# Side-chain swaps in an antibody Fv against a Fulvivirga helix-turn-helix protein

The target is a helix-turn-helix type 11 domain-containing protein from Fulvivirga, possibly just one domain of it.

Target sequence (residues unprefixed): MKGSKYLERIERTDRLIRKRRAGKAEDIAKRLGISKRSVFNMLRAMKEDFNAPIVFDRRLNTYRYTTEGSVVMTFVKDQDIKTLMSPCV

Starting Fv (heavy chain H:, light chain L:, each numbered sequentially): VH: QVQLQQPGTDLVKPGASVKLSCKASGYLIIVHGMHWVKQRPGQGLEWIGNIFARDDDINQNEKFKNKATLTVDKSSSTAYMHLSSLTSEDSAVYYCAILAEGFRYWGQGTTLTVSS VL: DIVMTQSQKFMSTSVGDRVSVTCKASQNIDNQVAWYQQKPGQSPKALIYSASNRASGVPDRFTGSGSGTDFTLTISDVQSEDLTEYFCEQLYNYPYTFGGGTKLEIK

Backbone model:
């Protein structure tokens, strides 16, 4: 997987999960044009590396977050680090 | 410390438009969504929608689809809600809020009065 | 839309009592309920999230319980400042929706 494409896929998946529109792993695979294995690896990385609270909801038949949030990939200035940690910790 | 600053009141005429502001401090606006909630006197609370500044993702209550437009200015950490074609039904207190352990952070609310 | 019903608009209680405010969801929402307190002229204040977790800074006398469709906010040892209005809210799916509110009054 190419580096910039992988980050783009995480961002797209984050939005879909937030909207409760991601569907099942095979649905995500179709939307992103990647294998189902790659989807599972990406979801695991989102859980483990970004602490994203992803669950599969059988009633909605989709992945969703158990609490609201975003996967954020951005440069943070030192003056902003204190404010970034306040509401999340 | 997280703070959400809203203007206290706004008085407008029917048919006009208004742009309500919510300035966030002590919080990076890209971390969580900014939510808007309406409360009419003696009535319950209505969720209008949210906007995520990171990707301009908007999730909006269909009831407000043609009434409210949500935007955010990252550089000033300010969220905006534009209300159009105002009627007396739009007279309410409008809150901005951040969802973290429920809606934990609320603005003081802007009281909008639409009078003929 | 998921409807959140608080069947009692008013409840009478006394300082020192134990009171329970109930909320019913129109469908199963797991534990995705929050409870708020609102005093006149003030913004809502979060009390409970995820049905049973107390928000930071909220006194121990506030407890939440329930899952699925039936949820309860219990206030033990009611204080005079608790005689105000309480709302439940579902955070399971868009649009988020609030209950109609329950106002606690002095008996």
């Amino acid at each position: 997987m190419k580096g910039s494409k992988y980050l783009e896929r995480i961002e797209r998946t984050d939005r879909l999960i937030r909207k409760r529109r991601a569907g099942k792993a095979e649905d995500i695979a179709k939307r992103l044009g990647i294998s189902k294995r790659s989807v599972f690896n990406m979801l695991r990385a989102m859980k483990e590396d970004f602490n994203a609270p992803i669950v599969f909801d059988r009633r909605l038949n989709t992945y969703r977050y158990t609490t609201e949030g975003s996967v954020v990939m951005t440069f943070v200035k030192d003056q902003d680090i204190k404010t970034l940690m306040s509401p999340c910790v | 410390q997280v703070q959400l600053q809203q203007p206290g009141t706004d008085l407008v005429k029917p048919g006009a438009s208004v742009k309500l502001s919510c300035k966030a401090s002590g919080y990076l606006i890209i971390v969580h969504g900014m939510h808007w909630v309406k409360q009419r006197p003696g009535q319950g609370l209505e969720w209008i929608g949210n906007i995520f500044a990171r990707d301009d993702d908007i999730n909006q209550n269909e009831k407000f689809k043609n009434k409210a437009t949500l935007t955010v200015d990252k550089s000033s950490s300010t969220a905006y809600m534009h209300l159009s074609s105002l009627t007396s039904e739009d007279s309410a207190v409008y809150y901005c809020a951040i969802l973290a352990e429920g809606f934990r952070y609320w603005g003081q609310g802007t009281t909008l009065t639409v009078s003929s | 839309d998921i409807v959140m019903t608080q069947s009692q608009k008013f409840m009478s209680t006394s300082v020192g009592d134990r009171v329970s405010v109930t909320c019913k969801a129109s469908q199963n929402i797991d534990n995705q309920v929050a409870w708020y307190q609102q005093k006149p002229g003030q913004s809502p204040k979060a009390l409970i999230y995820s049905a049973s977790n107390r928000a930071s800074g909220v006194p121990d006398r506030f407890t939440g319980s329930g899952s699925g469709t039936d949820f309860t906010l219990t206030i033990s040892d009611v204080q005079s400042e608790d005689l105000t209005e309480y709302f439940c809210e579902q955070l399971y799916n868009y649009p988020y929706t609030f209950g109609g509110g329950t106002k606690l009054e002095i008996k």

Every structure and binding change here is a computer prediction, not a measurement.

## 1. Heavy positions 26, 57 and 99

We begin with H:glycine 26 to alanine, H:aspartate 57 to serine and H:leucine 99 to tyrosine. In CDR-H1, H:Gly26 grazes the target's Thr83 and Ser86. In CDR-H2, H:Asp57 touches Arg15 and forms salt bridges with Arg18 and Lys19. In CDR-H3, H:Leu99 rests against Glu68. Does predicted binding go up, down or stay flat?

Up, and this design becomes the running best. H:Ala26 meets Asp80, H:Ser57 hydrogen-bonds to Arg18, and H:Tyr99 adds a hydrogen bond to Thr67. The pose shifts, bringing L:Gln32 against Thr66 while H:Leu28 and H:Val31 lose contacts. The gains apparently outweigh the lost salt bridges, though we cannot credit any single swap.

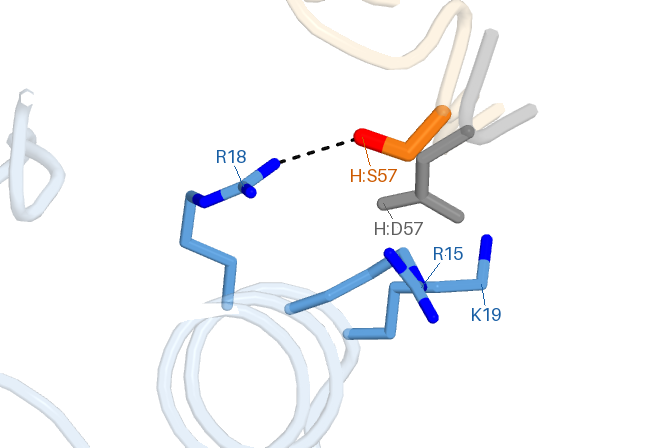
H:aspartate 57 to serine beside Arg15, Arg18 and Lys19, with the old side chain gray, the new one orange and the target blue. Only one of the repeated predictions is pictured each time, with dashes for its possible hydrogen bonds; the text follows the consensus of the predictions, so the two can differ.

## 2. Light positions 30 and 92

Next come L:aspartate 30 to valine and L:tyrosine 92 to asparagine. L:Asp30, in CDR-L1, pairs with Arg59 and Arg64, despite lying near the target's Asp57. L:Tyr92, in CDR-L3, lies against Asp57, Leu60 and Arg64 and hydrogen-bonds to Asp57, Arg59 and, through its backbone, Arg20. Is this a stronger or weaker binder than the running best?

Far weaker, by prediction, and it cannot be placed reliably on the target. Removing both a charge and a broad ring probably leaves little to hold this patch.

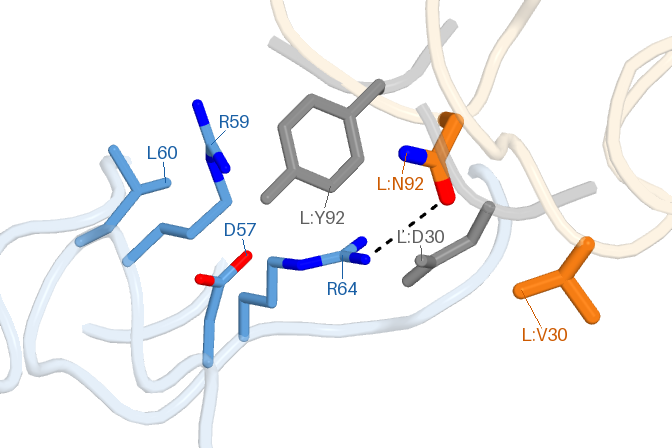
L:tyrosine 92 to asparagine and L:aspartate 30 to valine, near Asp57, Arg59, Leu60 and Arg64.

## 3. Heavy 52 and 55, light 92

Take H:phenylalanine 52 to tyrosine, H:aspartate 55 to histidine and L:tyrosine 92 to phenylalanine. In CDR-H2, H:Phe52 touches Arg18 and Ser70, and H:Asp55 pairs with Arg15 and Arg18. L:Tyr92 hydrogen-bonds to Asp57 and Arg59. Would binding suffer?

Yes, badly, in the prediction, and no dependable pose emerges. Histidine lacks the negative charge that suits the arginines, and phenylalanine lacks the hydroxyl of L:Tyr92. Either loss could matter.

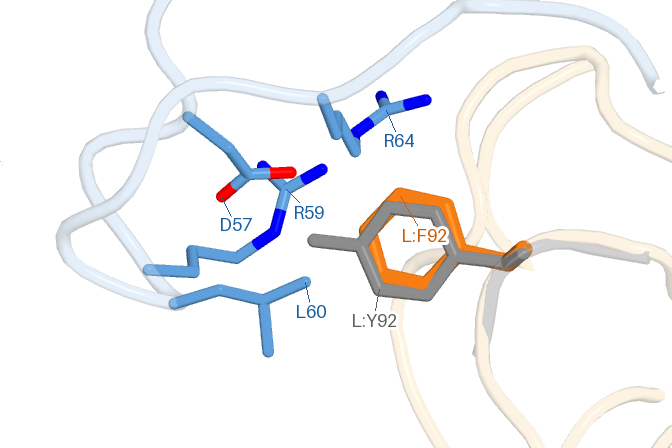
L:tyrosine 92 to phenylalanine, laid onto the earlier pose, with Asp57, Arg59, Leu60 and Arg64.

## 4. Heavy 58, light 28 and 92

Consider H:isoleucine 58 to tryptophan, L:asparagine 28 to threonine and L:tyrosine 92 to asparagine. The H:Ile58 backbone hydrogen-bonds to Lys19, L:Asn28 touches Arg59, and L:Tyr92 covers Asp57, Leu60 and Arg64. Can you tell me whether this is a better binder?

It is predicted to be a much poorer one, with an uncertain placement. Asparagine 92 recurs from design 2, which casts suspicion on losing the ring, although bulky tryptophan might also disturb CDR-H2.

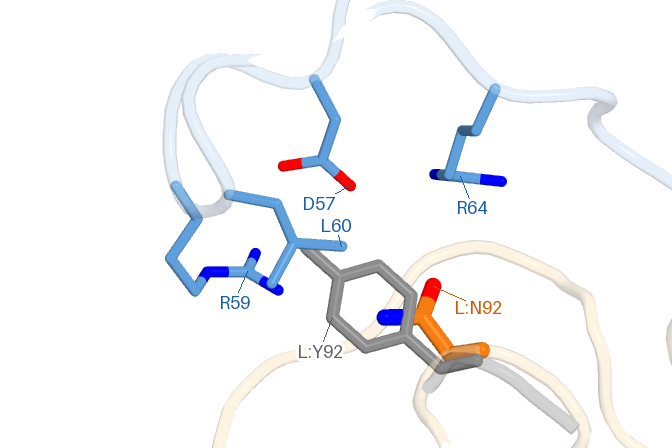
L:tyrosine 92 to asparagine among Asp57, Arg59, Leu60 and Arg64.

## 5. Light positions 92 and 94

Within CDR-L3, we swap L:tyrosine 92 to serine and L:tyrosine 94 to arginine. The first sits against Asp57, Leu60 and Arg64; the second touches Arg20 and hydrogen-bonds to the Arg18 backbone. Up, down or flat?

Predicted binding goes sharply down, and the complex is too uncertain to interpret. Serine keeps a hydroxyl without tyrosine's reach, and the new arginine may be repelled by the target's own.

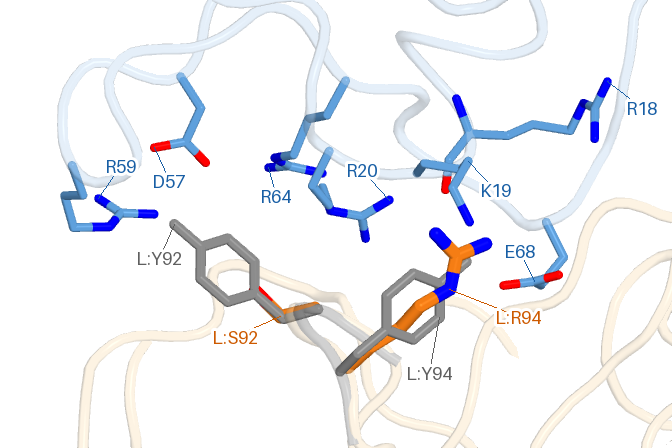
L:tyrosine 92 to serine and L:tyrosine 94 to arginine, laid onto the earlier pose, near Arg18, Arg20, Asp57 and Arg64.

## 6. Heavy 99, light 96

Now try H:tyrosine 99 to phenylalanine with L:tyrosine 96 to valine. Both tyrosines lean on Glu68, with H:Tyr99 hydrogen-bonding to Thr67 and L:Tyr96 to Glu68 itself. Stronger or weaker than the running best?

Much weaker, the prediction says, with no trustworthy arrangement. Both hydroxyls disappear, plausibly leaving the charged Glu68 in surroundings too greasy for it.

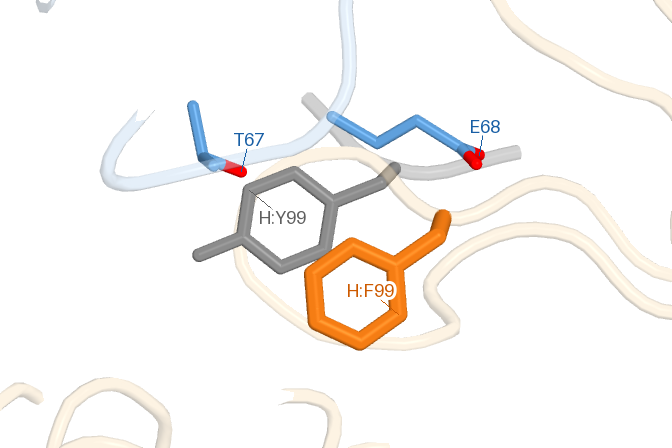
H:tyrosine 99 to phenylalanine beside Thr67 and Glu68.

## 7. Heavy positions 52 and 54

Here we have H:phenylalanine 52 to tyrosine and H:arginine 54 to histidine. H:Phe52 touches Arg18 and Ser70. H:Arg54 pairs with Asp14, hydrogen-bonds to Ser70 and the Val71 backbone, and touches Val72, but lies near the like-charged Arg18. Does binding suffer?

No, it is predicted to improve, and both swaps enter the running best. H:Tyr52 keeps the ring's contacts and adds a hydrogen bond to Glu68. H:His54 retains Ser70 and Val72, giving up the salt bridge but presumably easing repulsion from Arg18. Elsewhere, H:Asn59 gains a hydrogen bond to Lys19, and the L:Leu91 backbone one to Arg20. The swaps' separate shares are unknown.

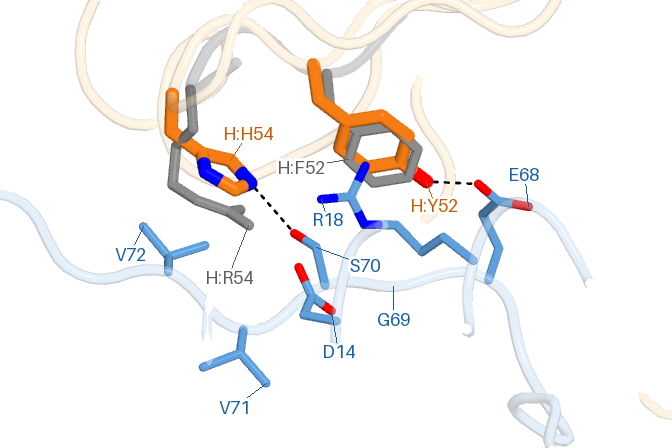
H:arginine 54 to histidine and H:phenylalanine 52 to tyrosine, with Asp14, Arg18, Glu68, Ser70 and Val72.

## 8. Heavy positions 30, 52 and 55

Suppose we make H:isoleucine 30 to leucine, H:tyrosine 52 to asparagine and H:aspartate 55 to arginine. H:Ile30 only brushes Val72 and Thr74, H:Tyr52 spans Arg18, Ser70 and Glu68, and H:Asp55 pairs with Arg15 and Arg18. Would you call this a better binder?

The prediction calls it far poorer and settles on no clear pose. Reversing a charge beside those arginines is a likely cause, as is losing the ring at 52.

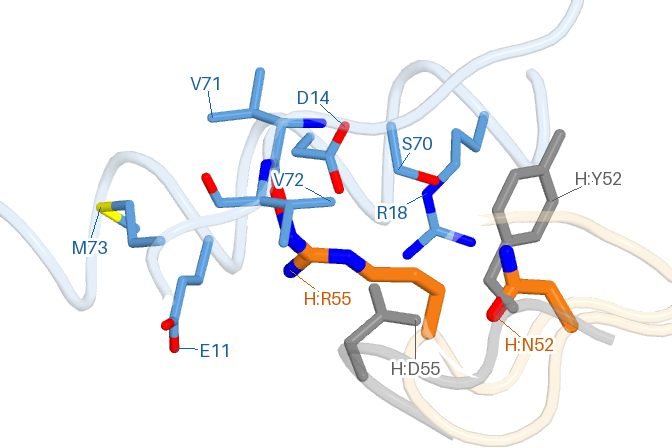
H:aspartate 55 to arginine and H:tyrosine 52 to asparagine, near Glu11, Asp14, Arg18 and Ser70.

## 9. Heavy positions 52 and 99

The swaps are H:tyrosine 52 to phenylalanine and H:tyrosine 99 to asparagine. These tyrosines hydrogen-bond to Glu68 and Thr67, respectively. Which way does binding move, if at all?

Down, as computed. H:Phe52 touches Arg18 and Glu68 but cannot hydrogen-bond. H:Asn99 and H:His35 now bond to Glu68, while the Thr67 bond and the H:Asn59 link to Lys19 vanish. New partners for Glu68 apparently do not repay those losses.

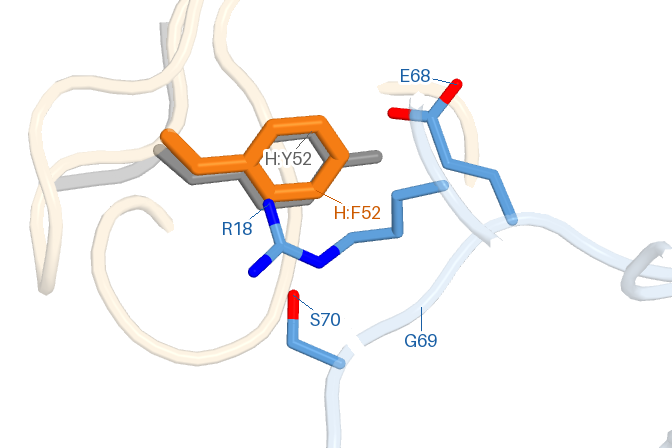
H:tyrosine 52 to phenylalanine with Arg18, Glu68, Gly69 and Ser70.

## 10. Heavy 52 and 99, light 30

Repeat H:tyrosine 52 to phenylalanine and H:tyrosine 99 to asparagine, removing the same hydroxyls, and add L:aspartate 30 to asparagine. That aspartate forms salt bridges with Arg59 and Arg64. Is the result stronger or weaker than the running best?

Far weaker in the model, a larger drop than design 9. L:Asn30 manages only a hydrogen bond to Arg59. Since this swap alone separates the two designs, the negative charge seems valuable, even near the target's Asp57.

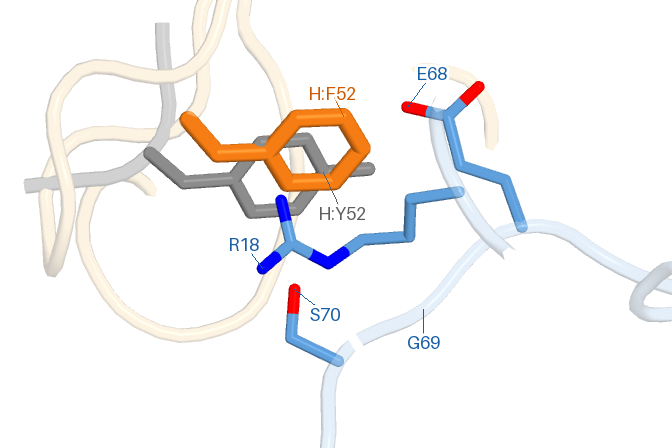
H:tyrosine 52 to phenylalanine amid Arg18, Glu68, Gly69 and Ser70.

## 11. Heavy 27 and 52, light 30

Now come H:tyrosine 27 to arginine, H:tyrosine 52 to lysine and L:aspartate 30 to alanine. H:Tyr27, in CDR-H1, nestles against Val76, Asp80 and Leu84. H:Tyr52 lies along Arg18, and L:Asp30 pairs with Arg59 and Arg64. Would these swaps hurt binding?

Yes, the predicted damage is large, and the pose is unresolved. Each could contribute: arginine faces a partly hydrophobic patch, lysine approaches Arg18, and alanine cannot form salt bridges.

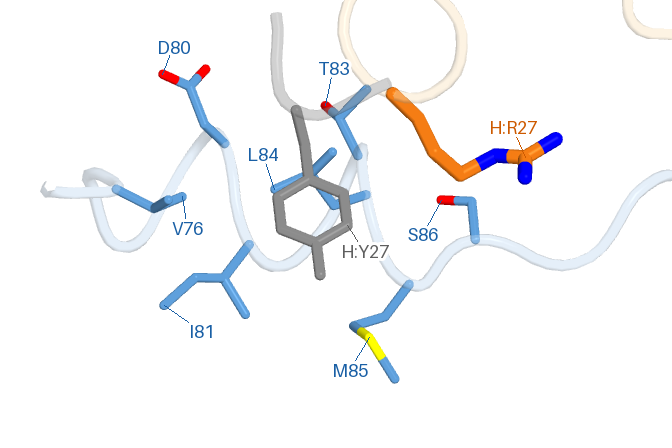
H:tyrosine 27 to arginine near Val76, Asp80, Ile81 and Leu84.

## 12. Heavy 54, light 32

Try H:histidine 54 to glutamate and L:glutamine 32 to glutamate. H:His54 hydrogen-bonds to Ser70 and touches Val72; L:Gln32 lies against Thr66 and hydrogen-bonds to its backbone. With so many target arginines around, is this a better binder?

No, it is expected to be far poorer, and its position is doubtful. Glutamate 54 may be repelled by Asp14, and glutamate 32 cannot donate a hydrogen bond as glutamine can. Acids probably help only where they face positive charge.

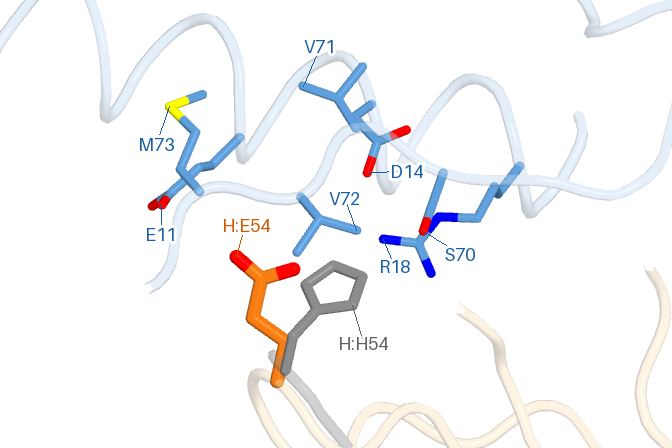
H:histidine 54 to glutamate, laid onto the earlier pose, with Glu11, Asp14, Arg18, Ser70 and Val72.

## 13. Heavy position 99

Take H:tyrosine 99 to leucine alone, restoring the starting residue. The tyrosine touches Glu68 and hydrogen-bonds to Thr67. Up, down or flat?

Predicted binding goes down. Leucine still touches Glu68 but makes no bond to Thr67. L:Gln32 also leaves Thr66 and H:Asn59 releases Lys19, though H:His35 and L:Asn93 gain hydrogen bonds. This isolates a benefit of tyrosine, which may help seat the target's Thr66–Glu68 loop against both chains.

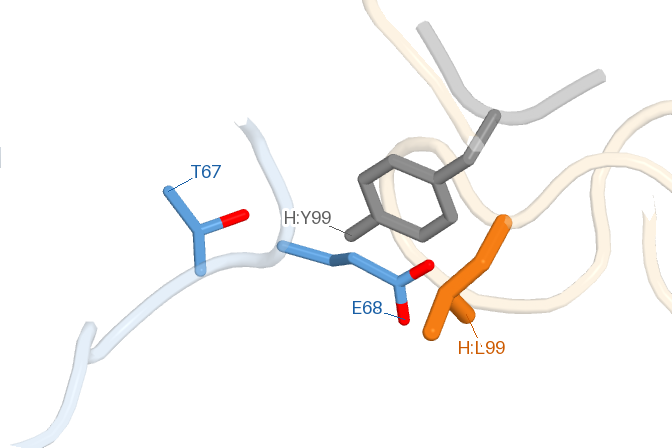
H:tyrosine 99 to leucine beside Thr67 and Glu68.

## 14. Heavy 27 and 59, light 92

Consider H:tyrosine 27 to arginine, H:asparagine 59 to proline and L:tyrosine 92 to tryptophan. H:Tyr27 meets Val76, Asp80 and Leu84, H:Asn59 hydrogen-bonds to Lys19, and L:Tyr92 covers Asp57, Leu60 and Arg64. Stronger or weaker than the running best?

Far weaker, as modelled, with no credible pose. Proline may distort CDR-H2, tryptophan may crowd its site, and arginine may suit the hydrophobic residues poorly. We cannot separate these effects.

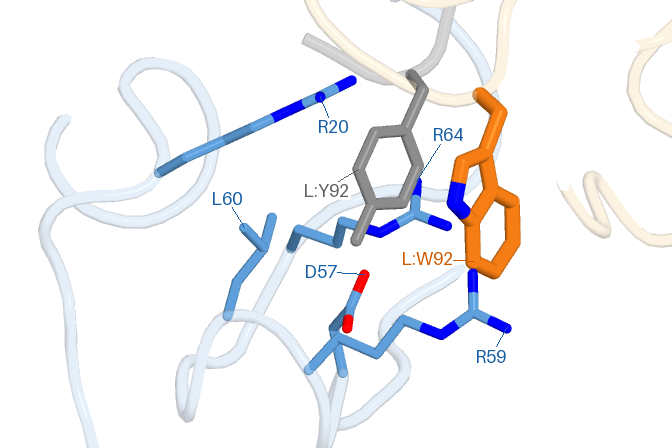
L:tyrosine 92 to tryptophan with Arg20, Asp57, Arg59, Leu60 and Arg64.

## 15. Heavy position 57

Now swap H:serine 57 to aspartate, its starting identity. The serine touches Arg15 and hydrogen-bonds to Arg18. Does undoing part of design 1 make binding suffer?

No, predicted binding improves greatly, and this becomes the running best. H:Asp57 keeps the Arg15 contact and restores salt bridges to Arg18 and Lys19, although L:Tyr94 loses its bond to the Arg18 backbone. A short acid appears well matched to this positive helix face, so design 1 probably gained despite its serine.

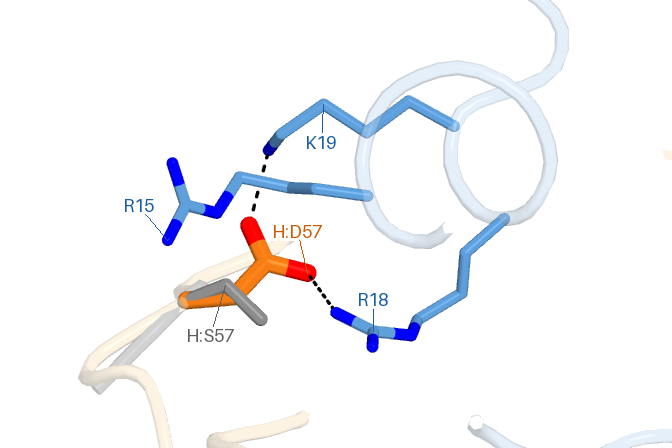
H:serine 57 to aspartate facing Arg15, Arg18 and Lys19.

## 16. Heavy 52, light 92

Next are H:tyrosine 52 to phenylalanine and L:tyrosine 92 to arginine. H:Tyr52 hydrogen-bonds to Glu68, while L:Tyr92 bonds to the target's Asp57 and lies against Leu60 and Arg64. Have we made a better binder?

No, a much poorer one by prediction. L:Arg92 forms a salt bridge with Asp57, but sits beside the like-charged Arg64 and loses Leu60. L:Asp30 no longer pairs with Arg59, and H:Phe52 forfeits the Glu68 bond. The new salt bridge seems too little compensation.

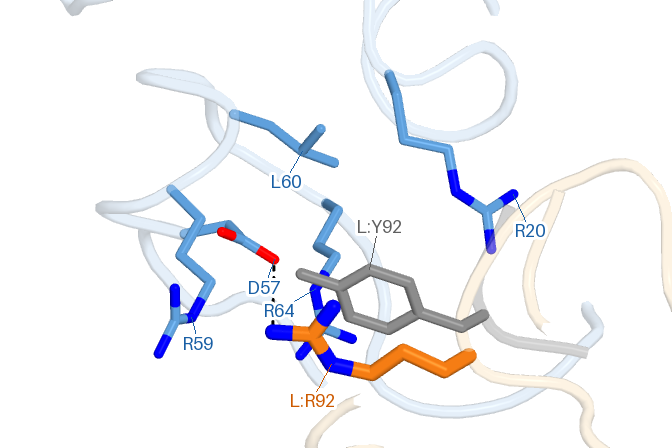
L:tyrosine 92 to arginine among Arg20, Asp57, Arg59, Leu60 and Arg64.

## 17. Heavy position 57

Take H:aspartate 57 to glutamate, the same charge on a longer side chain. The aspartate touches Arg15 and pairs with Arg18 and Lys19. Does binding rise, fall or hold?

It is predicted to fall. H:Glu57 still touches Arg15 and pairs with Lys19, but loses the Arg18 salt bridge, while H:His35 slips off Glu68. Length apparently matters as well as charge.

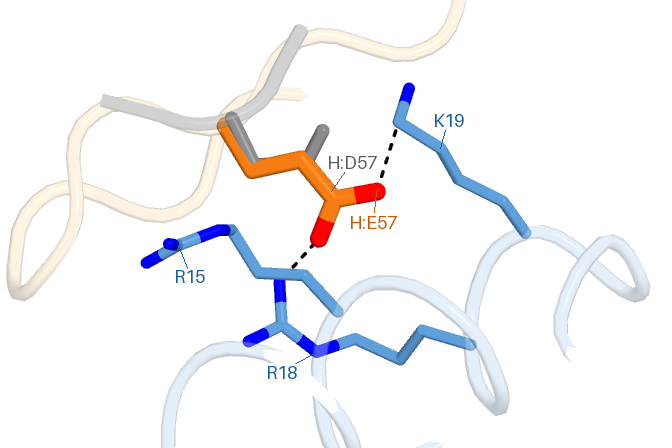
H:aspartate 57 to glutamate beside Arg15, Arg18 and Lys19.

## What does this target want?

Design 15 is the best overall, with a confidently modelled interface and predicted binding far better than the start. It carries H:Ala26, H:Tyr52, H:His54 and H:Tyr99, with H:Asp57 restored.

Its sequence: VH: QVQLQQPGTDLVKPGASVKLSCKASAYLIIVHGMHWVKQRPGQGLEWIGNIYAHDDDINQNEKFKNKATLTVDKSSSTAYMHLSSLTSEDSAVYYCAIYAEGFRYWGQGTTLTVSS VL: DIVMTQSQKFMSTSVGDRVSVTCKASQNIDNQVAWYQQKPGQSPKALIYSASNRASGVPDRFTGSGSGTDFTLTISDVQSEDLTEYFCEQLYNYPYTFGGGTKLEIK

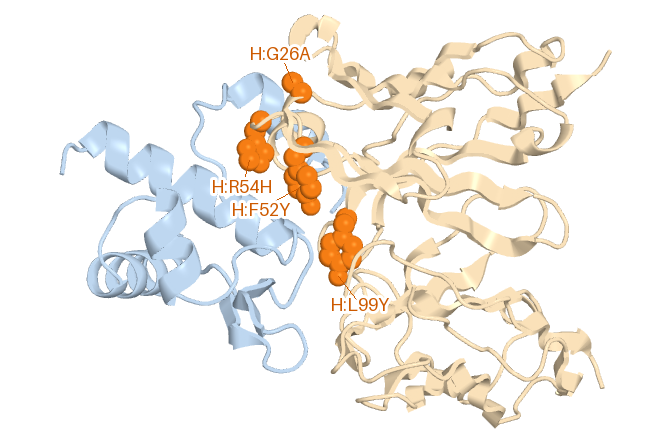
The whole final complex, target pale blue and binder pale orange, with side chains that differ from the start as orange spheres.

The predictions favor short acids facing the target's positive clusters: H:Asp55 and H:Asp57 at Arg15, Arg18 and Lys19, and L:Asp30 at Arg59 and Arg64. The evidence is clearest at H:57, where aspartate beats serine and glutamate.

Around Glu68 they favor tyrosines, offering both a ring and a hydroxyl, at H:52, H:99 and L:96. Only H:Tyr99 is tested alone, and its Thr67 bond is absent from the final model, so that bond may not explain its advantage. The favored design also has H:His54 at Ser70 and Val72, L:Gln32 at Thr66, and H:Tyr27 on Val76, Ile81 and Leu84. L:Tyr92 looks worth keeping against Asp57, Leu60 and Arg64: every design replacing it fares far worse, though always with other swaps.

The predictions disfavor positive charges beside the target's arginines, acids without a positive partner, and removing the rings or hydroxyls of these tyrosines.